User: A cysteine sits in a loop of this target, a helix-turn-helix transcriptional regulator from Eubacteriales, right where a nanobody meets it. What surrounds it?

Target sequence: MRYYEKIREIREDRGYTQQQIADILCVGQRTYSDYESGKTRIPLESAMLLARFYNVSLDYLVGITECAYPYPKTK

Starting nanobody: QVQLQESGGGLVQAGGSLRLSCAASGNISSFAFLGWYRQAPGKEREFVAGILFELPRYADSVKGRFTISRDNAKNTVYLQMNSLKPEDTAVYYCAALDPGRPDFYWGQGTQVTVSS

Predicted structure:
Amino acid sequence: MRYYEKIREIREDRGYTQQQIADILCVGQRTYSDYESGKTRIPLESAMLLARFYNVSLDYLVGITECAYPYPKTK
Amino acid sequence: QVQLQESGGGLVQAGGSLRLSCAASGNISSFAFLGWYRQAPGKEREFVAGILFELPRYADSVKGRFTISRDNAKNTVYLQMNSLKPEDTAVYYCAALDPGRPDFYWGQGTQVTVSS
């Protein structure tokens, strides 16, 4: 599974639309759709915000781990 | 259950300023996203400005003219609108998103009318 396919899967599992996530990231819905299809590489900062928004690790967001539990937050 | 109530709308001449307020019944510091949307007659609701956690974000059409802020002690989100243009005329809606919910909480809206 490619990292952008994992990102799409998490959004769908949580019940959010692409438009809702695009608004949160302050991008157009087409731009966000391109992130999830791999046509455009998602900026690292946007991926960090999504991981924080979904309350998961960045590793989980991009599919490096199957553990959905978030890591303890740093100060 | 969160309820949002906007205030501060009105009629203003082009070049003028307005400050919108959104009072929340719940603790706004727990929301990941707080924002303002607007809807002009015959158009779809569009994003204006938002705070994702502590990060303010703005639509290109309002950058440099509008400032979003929040006061957690007052449970209130603000939108300072400067250098208003007739194209800013719309009903402005306050919005909040809890990560545990698949939908936004919405306010009732406040009308902003900018005359030339």

Expert: That cysteine, C26, lies beside the target's helical I24 and L25. The site also includes nonpolar L49 and F53, polar Q20, charged D23 and R52, and loop residues G15 and Y16. Each chain is numbered sequentially, without an antibody scheme. All structures and binding effects here are computed, and none has been tested experimentally.

User: The first design is L55F+R101K. In the binder, L55 of CDR2 rests on target L49, and R101 of CDR3 makes a backbone hydrogen bond to target Y16. Would you predict a stronger or weaker binder?

Expert: Neither; it is predicted to be comparable to the start, which stays the best design so far. Both replacements keep the old contacts, and binder R57 gains packing against target L25. These conservative swaps seem to preserve the chemistry that is needed.

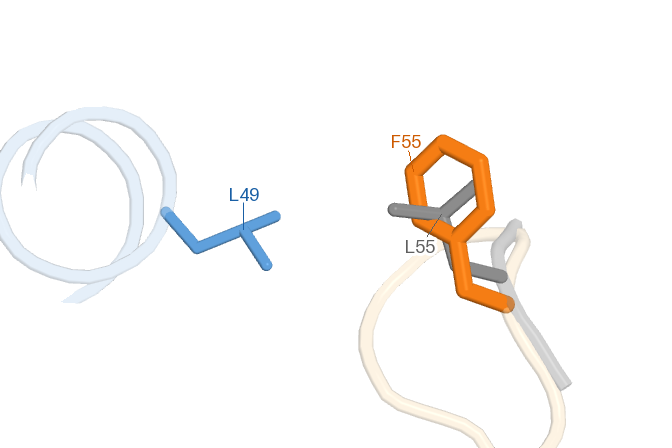
L55F beside target L49, with the old side chain gray, the new one orange and target residues blue. Each close-up shows one of several predicted models, with close polar atoms joined by dashes; the text counts only contacts that most of the models share.

User: Binder F33, in CDR1, packs against target I24, and binder L52, in CDR2, against target I24 and L49. Does F33L+L52N outperform the best design so far?

Expert: No, it is predicted to underperform by a wide margin, with no reliable binding pose. Losing a ring and putting a polar amide against nonpolar side chains could each hurt, but their effects cannot be separated.

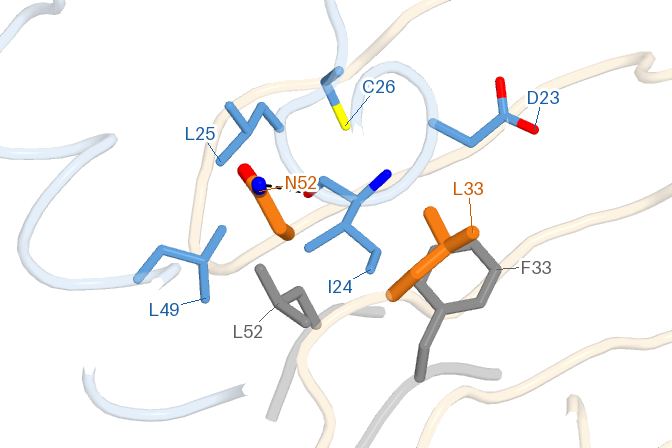
F33L+L52N near target I24, L25, C26 and L49.

User: Binder P102, in CDR3, lies against target G15 and makes a backbone hydrogen bond to target Q20. How would P102D fare?

Expert: Likely on par, according to the prediction. The aspartate only grazes target R14, and binder P99 loses its backbone bond to target Y16. Those contacts appear dispensable here.

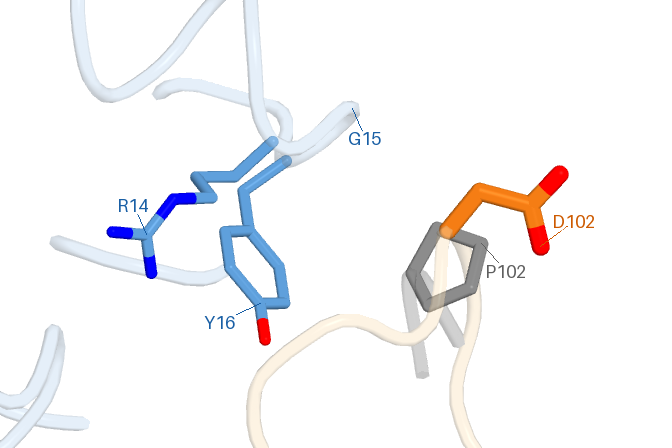
P102D near target R14, G15 and Y16.

User: The binder's own F53, in CDR2, nestles against the target's L49, R52 and F53. What is the expected outcome of F53D?

Expert: Probably diminished binding, and the modeled placement becomes uncertain. A small, charged aspartate is presumably a poor substitute for a ring covering this largely nonpolar surface.

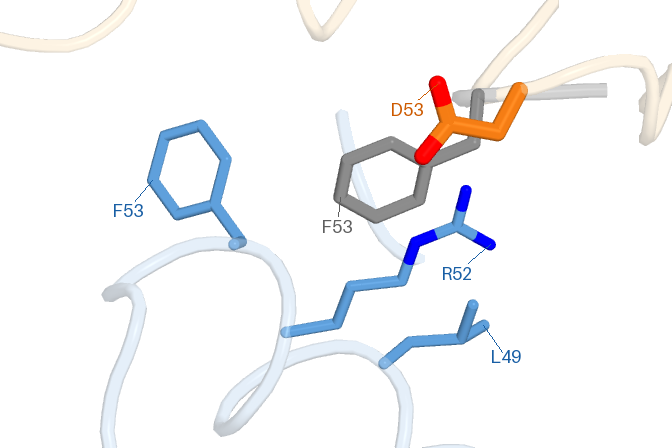
F53D laid onto the earlier design's pose, with target L49, R52 and F53.

User: Binder R57, in CDR2, hydrogen-bonds to the backbone of target L25 and leans on target C26. How would you describe the impact of R57Y?

Expert: Strongly negative, the prediction says, and no convincing pose emerges. A broad, rigid ring may not fit where a flexible chain lies along the target loop.

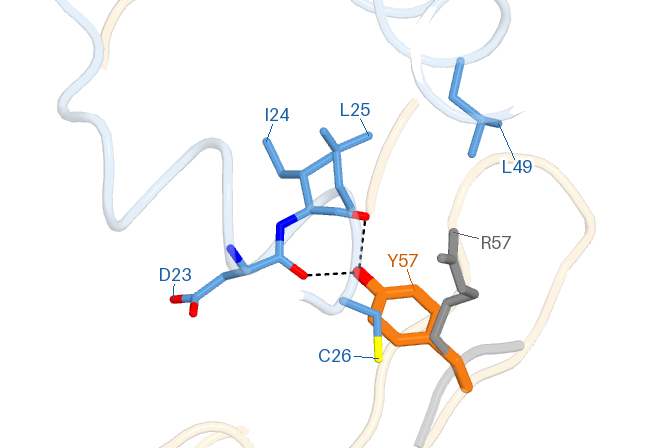
R57Y near target I24, L25 and C26.

User: F53L+D98G changes the binder ring on target L49, R52 and F53, plus a CDR3 aspartate that just brushes target Y16. True or false: it binds less well than the best design so far.

Expert: True, it is predicted to bind less well, without a dependable pose. Leucine may cover too little surface, or glycine may loosen CDR3; the pair leaves this open.

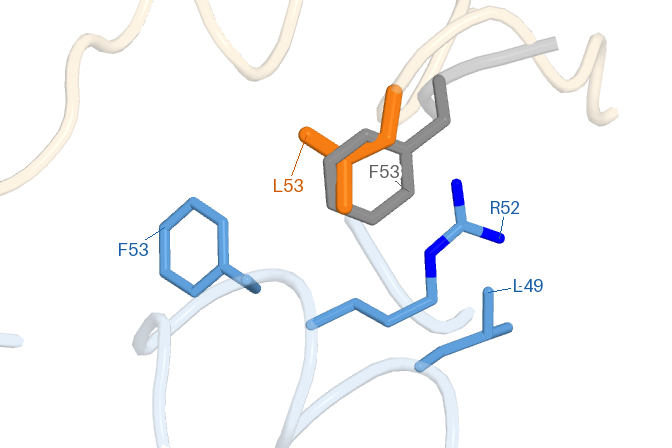
F53L beside target L49, R52 and F53.

User: In the binder, R101 makes a backbone bond to target Y16, while P102 contacts target G15 and Q20. Would R101V+P102N be stronger or weaker?

Expert: Neither; predicted binding is much as before. Binder V101 finds no lasting contact and P99 loses its backbone bond, but N102 hydrogen-bonds to target Y16. This stretch of CDR3 seems able to meet the target in different ways.

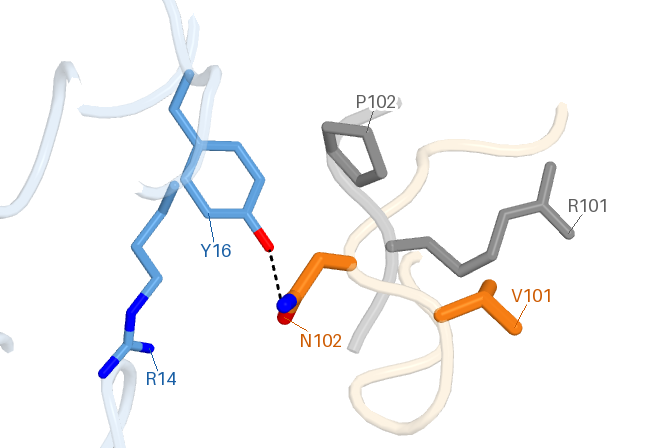
R101V+P102N near target R14 and Y16, with the old binder laid onto the new pose.

User: Binder L52 covers target I24 and L49, and binder R57 meets target L25 and C26. Does L52K+R57N outperform the best design so far?

Expert: No, it is expected to underperform, and its position on the target is unresolved. Lysine brings charge to a nonpolar patch, while asparagine may be too short to reach the loop. Either could be responsible.

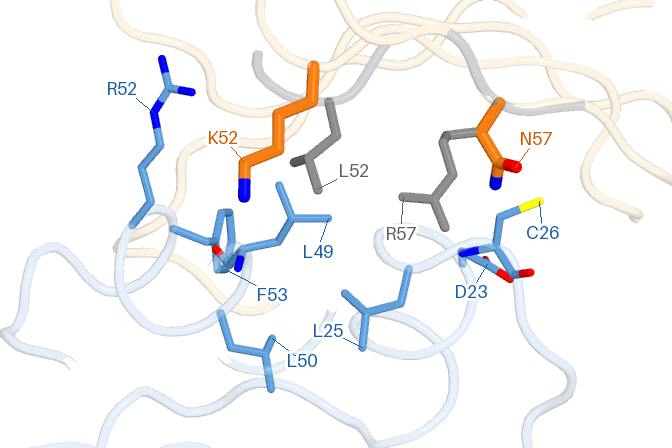
L52K+R57N laid onto the earlier design's pose, near target L25, C26 and L49.

User: Binder P99 and R101, both in CDR3, make backbone hydrogen bonds to target Y16. How would P99R+R101K fare?

Expert: Likely level with the best design so far, by prediction. Both bonds persist, as backbone bonds can when side chains change. Binder R99 also packs against target F53, with no evident net benefit.

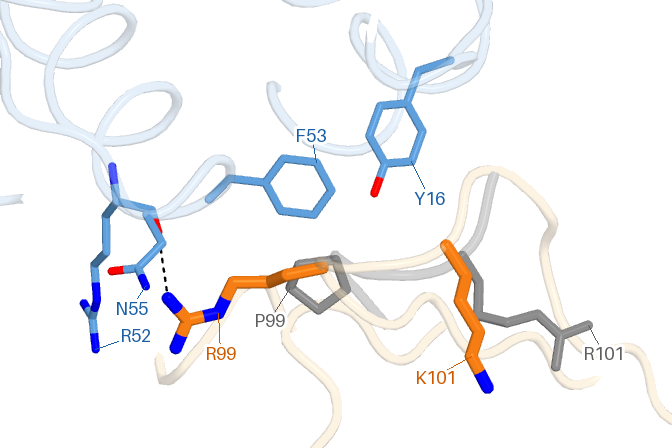
P99R+R101K near target Y16, R52, F53 and N55.

User: What do you expect from F53H+P102I? It replaces the binder ring on target L49, R52 and F53, and the proline by target G15 and Q20.

Expert: Probably reduced binding, with no trustworthy modeled pose. Position 102 has tolerated other swaps, so I suspect the smaller, more polar histidine ring, although isoleucine is not tried alone.

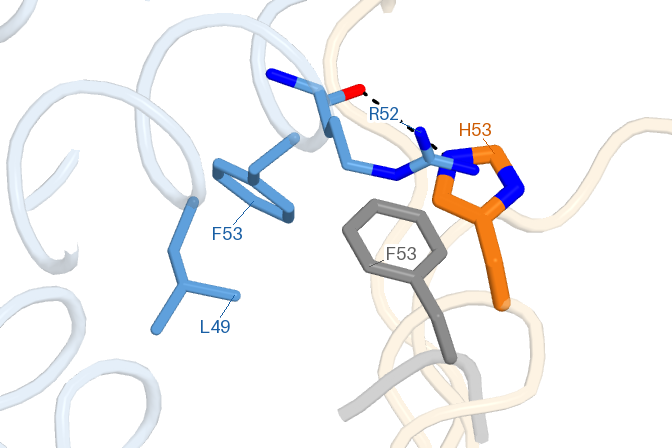
F53H beside target L49, R52 and F53.

User: Binder F33 sits on target I24. What is the impact of F33Y?

Expert: Negligible, most likely, in the prediction. Tyrosine packs against the same isoleucine, suggesting that the ring does the work and the hydroxyl is simply tolerated.

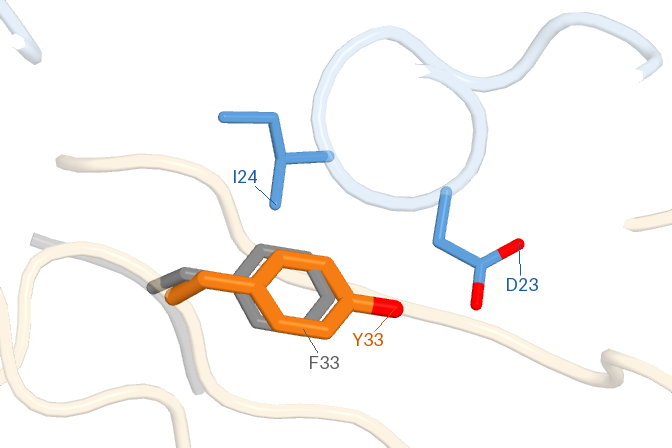
F33Y beside target D23 and I24.

User: F33Y+Y58R combines that swap over target I24 with one at binder Y58, a CDR2 residue that skims target C26. True or false: this binds less well than the best design so far.

Expert: False; it is predicted to bind about as well. Binder Y33 still covers target I24, and R58 only skims the cysteine. Since F33Y alone is neutral, the arginine apparently changes little. The starting nanobody remains the best design so far.

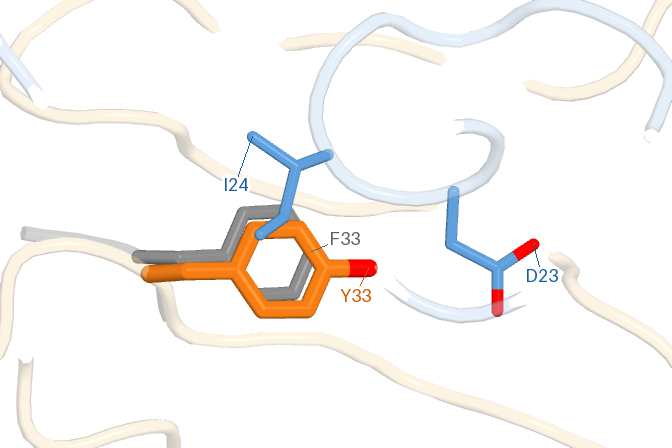
F33Y beside target D23 and I24.

User: Would F33P, again replacing the binder ring on target I24, give a stronger or weaker binder?

Expert: Much weaker, as modeled, with no credible pose. Proline removes the aromatic surface and constrains the backbone, which may also distort CDR1.

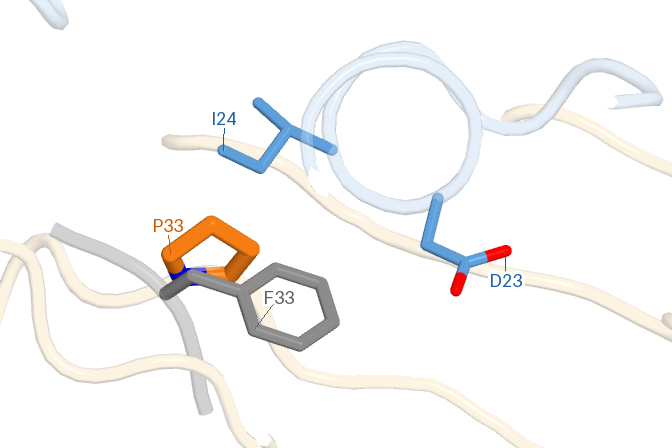
F33P beside target D23 and I24.

User: Does L52P+R57Y outperform the best design so far? The binder's leucine there touches target I24 and L49, and its arginine target L25 and C26.

Expert: No, it is predicted to fall far short, and no pose is well supported. R57Y alone already causes a large predicted loss, so this says little about the proline.

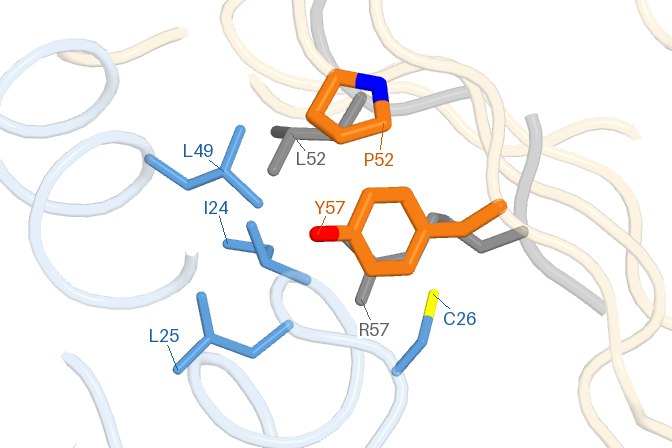
L52P+R57Y near target I24, L25, C26 and L49.

User: How would F33W+R57M fare? Binder F33 lies on target I24, while R57 bonds to the target's L25 backbone and touches C26.

Expert: Likely better, according to the prediction, and it becomes the best design so far. Binder W33 packs on target I24, M57 lies against target L25 and C26, and P102 gains packing with target Y16. Tryptophan offers a larger ring, while methionine is long and flexible like arginine and may replace its hydrogen bond with nonpolar contact. Neither swap can claim the gain alone, and both carry forward.

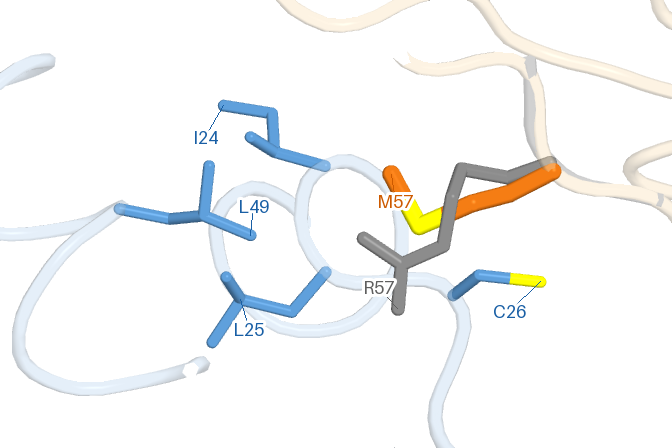
R57M near target I24, L25, C26 and L49.

User: Binder F104, in CDR3, rests against target Q20 in the starting complex. What is the expected outcome of adding F104V?

Expert: Probably sharply diminished binding, and the model no longer settles on a pose. Valine may be too small to cover the glutamine or to support the shape of CDR3; the contact alone hardly explains so large a drop.

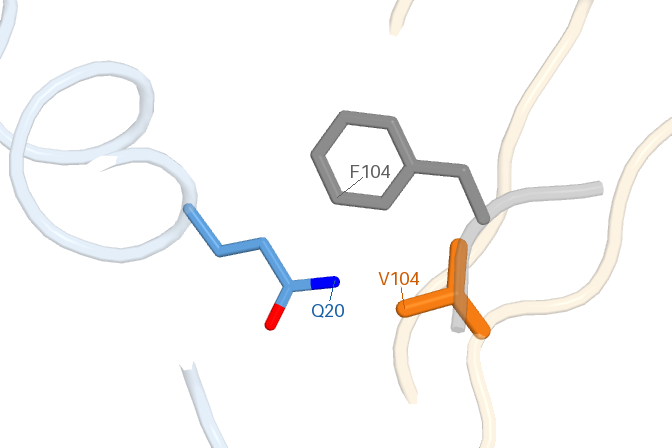
F104V beside target Q20.

User: Binder D98 makes only glancing contact with target Y16. How would you describe the impact of D98E?

Expert: Most likely negligible for predicted binding, so the swap is left behind. Glutamate keeps the charge and stays at the fringe of the interface, which probably explains the indifference.

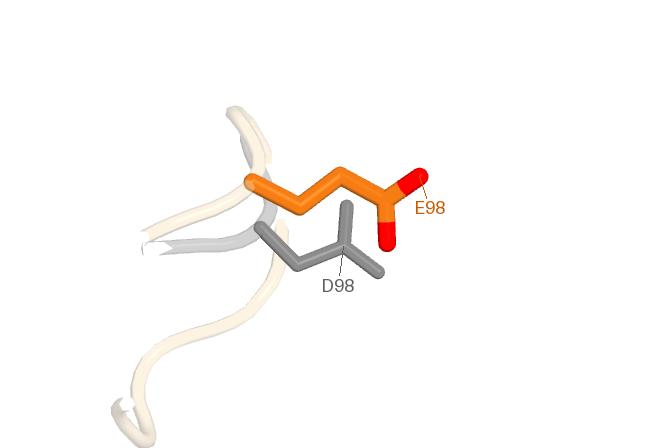
D98E, with no target residue close enough to be drawn.

User: Binder Y58 lightly touches target C26. True or false: with Y58E, the nanobody binds less well than the best design so far.

Expert: False; it is predicted to bind better, and Y58E joins F33W+R57M in the best design so far. Glutamate touches the cysteine just as lightly, so the contacts do not explain the gain.

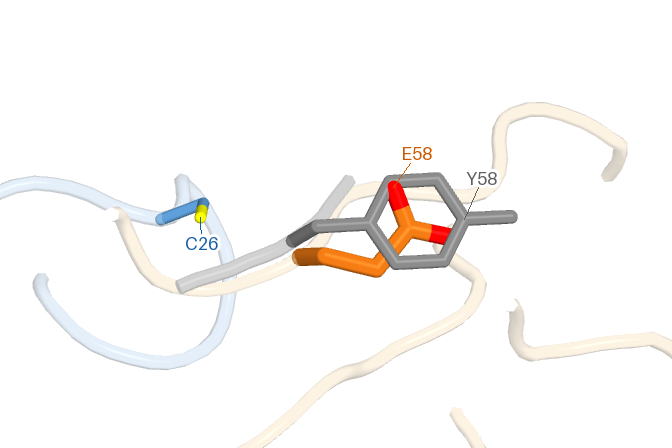
Y58E near target C26.

User: Binder A32, in CDR1, packs against target F53, and binder R101 now only brushes target Y16. Would A32I+R101G be stronger or weaker?

Expert: Stronger, by prediction, and both swaps are kept. Binder I32 packs against target F53, while G101 stays marginal to target Y16. Isoleucine plausibly offers the ring more nonpolar surface, but glycine could also help by relaxing CDR3, and neither is isolated.

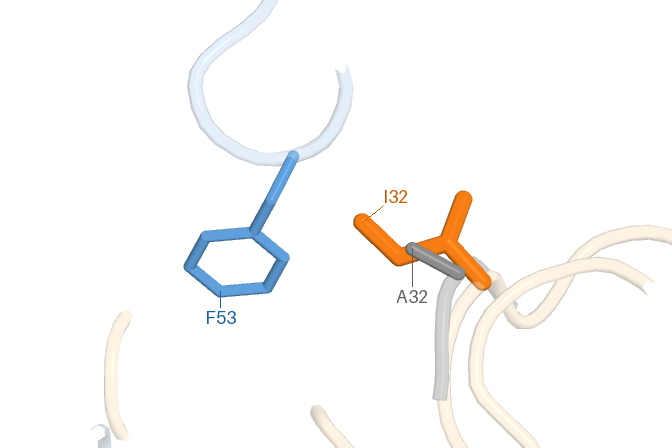
A32I beside target F53.

User: Which design is best overall?

Expert: The one carrying A32I+F33W+R57M+Y58E+R101G. It is predicted to bind far better than the start, with a confidently modeled interface.

Final sequence: QVQLQESGGGLVQAGGSLRLSCAASGNISSFIWLGWYRQAPGKEREFVAGILFELPMEADSVKGRFTISRDNAKNTVYLQMNSLKPEDTAVYYCAALDPGGPDFYWGQGTQVTVSS

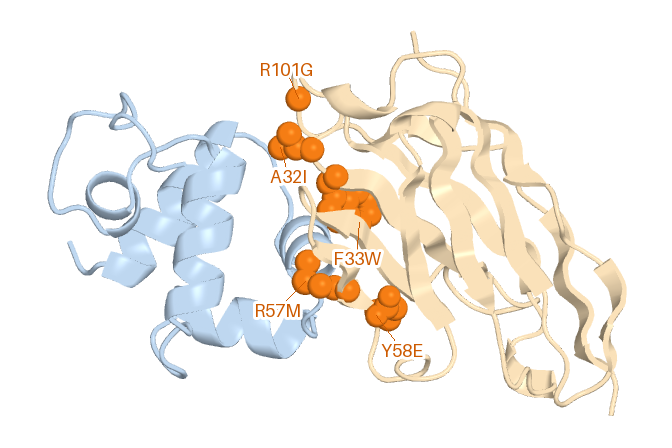
The whole final complex, with the target pale blue, the binder pale orange and the side chains that differ from the start as orange spheres.

User: What does this target want from a binder?

Expert: The predictions favor nonpolar coverage of the target's I24, L25, C26, L49 and F53. In the binder, that means an aromatic ring at 33, leucine at 52, phenylalanine at 53 and a long, flexible chain such as methionine at 57. Isoleucine at 32 joins L97 against the target's F53. The evidence for I32, W33, L52 and M57 comes only from paired swaps.

Around that core, binder Y37 hydrogen-bonds to target D23, F47 packs against target D23 and C26, and E54 forms a salt bridge with target R52. These and L97 are never varied, so their importance is inferred from structure alone. Binder P102 meets target G15, Y16 and Q20, yet positions 99, 101 and 102 tolerate several replacements. Glutamate at 58 is favored for reasons that remain unclear.

The predictions argue against proline at binder position 33, aspartate at 53, tyrosine at 57 and valine in place of F104. Paired swaps also suggest, less firmly, avoiding polar or charged residues at 52 and smaller side chains at 53.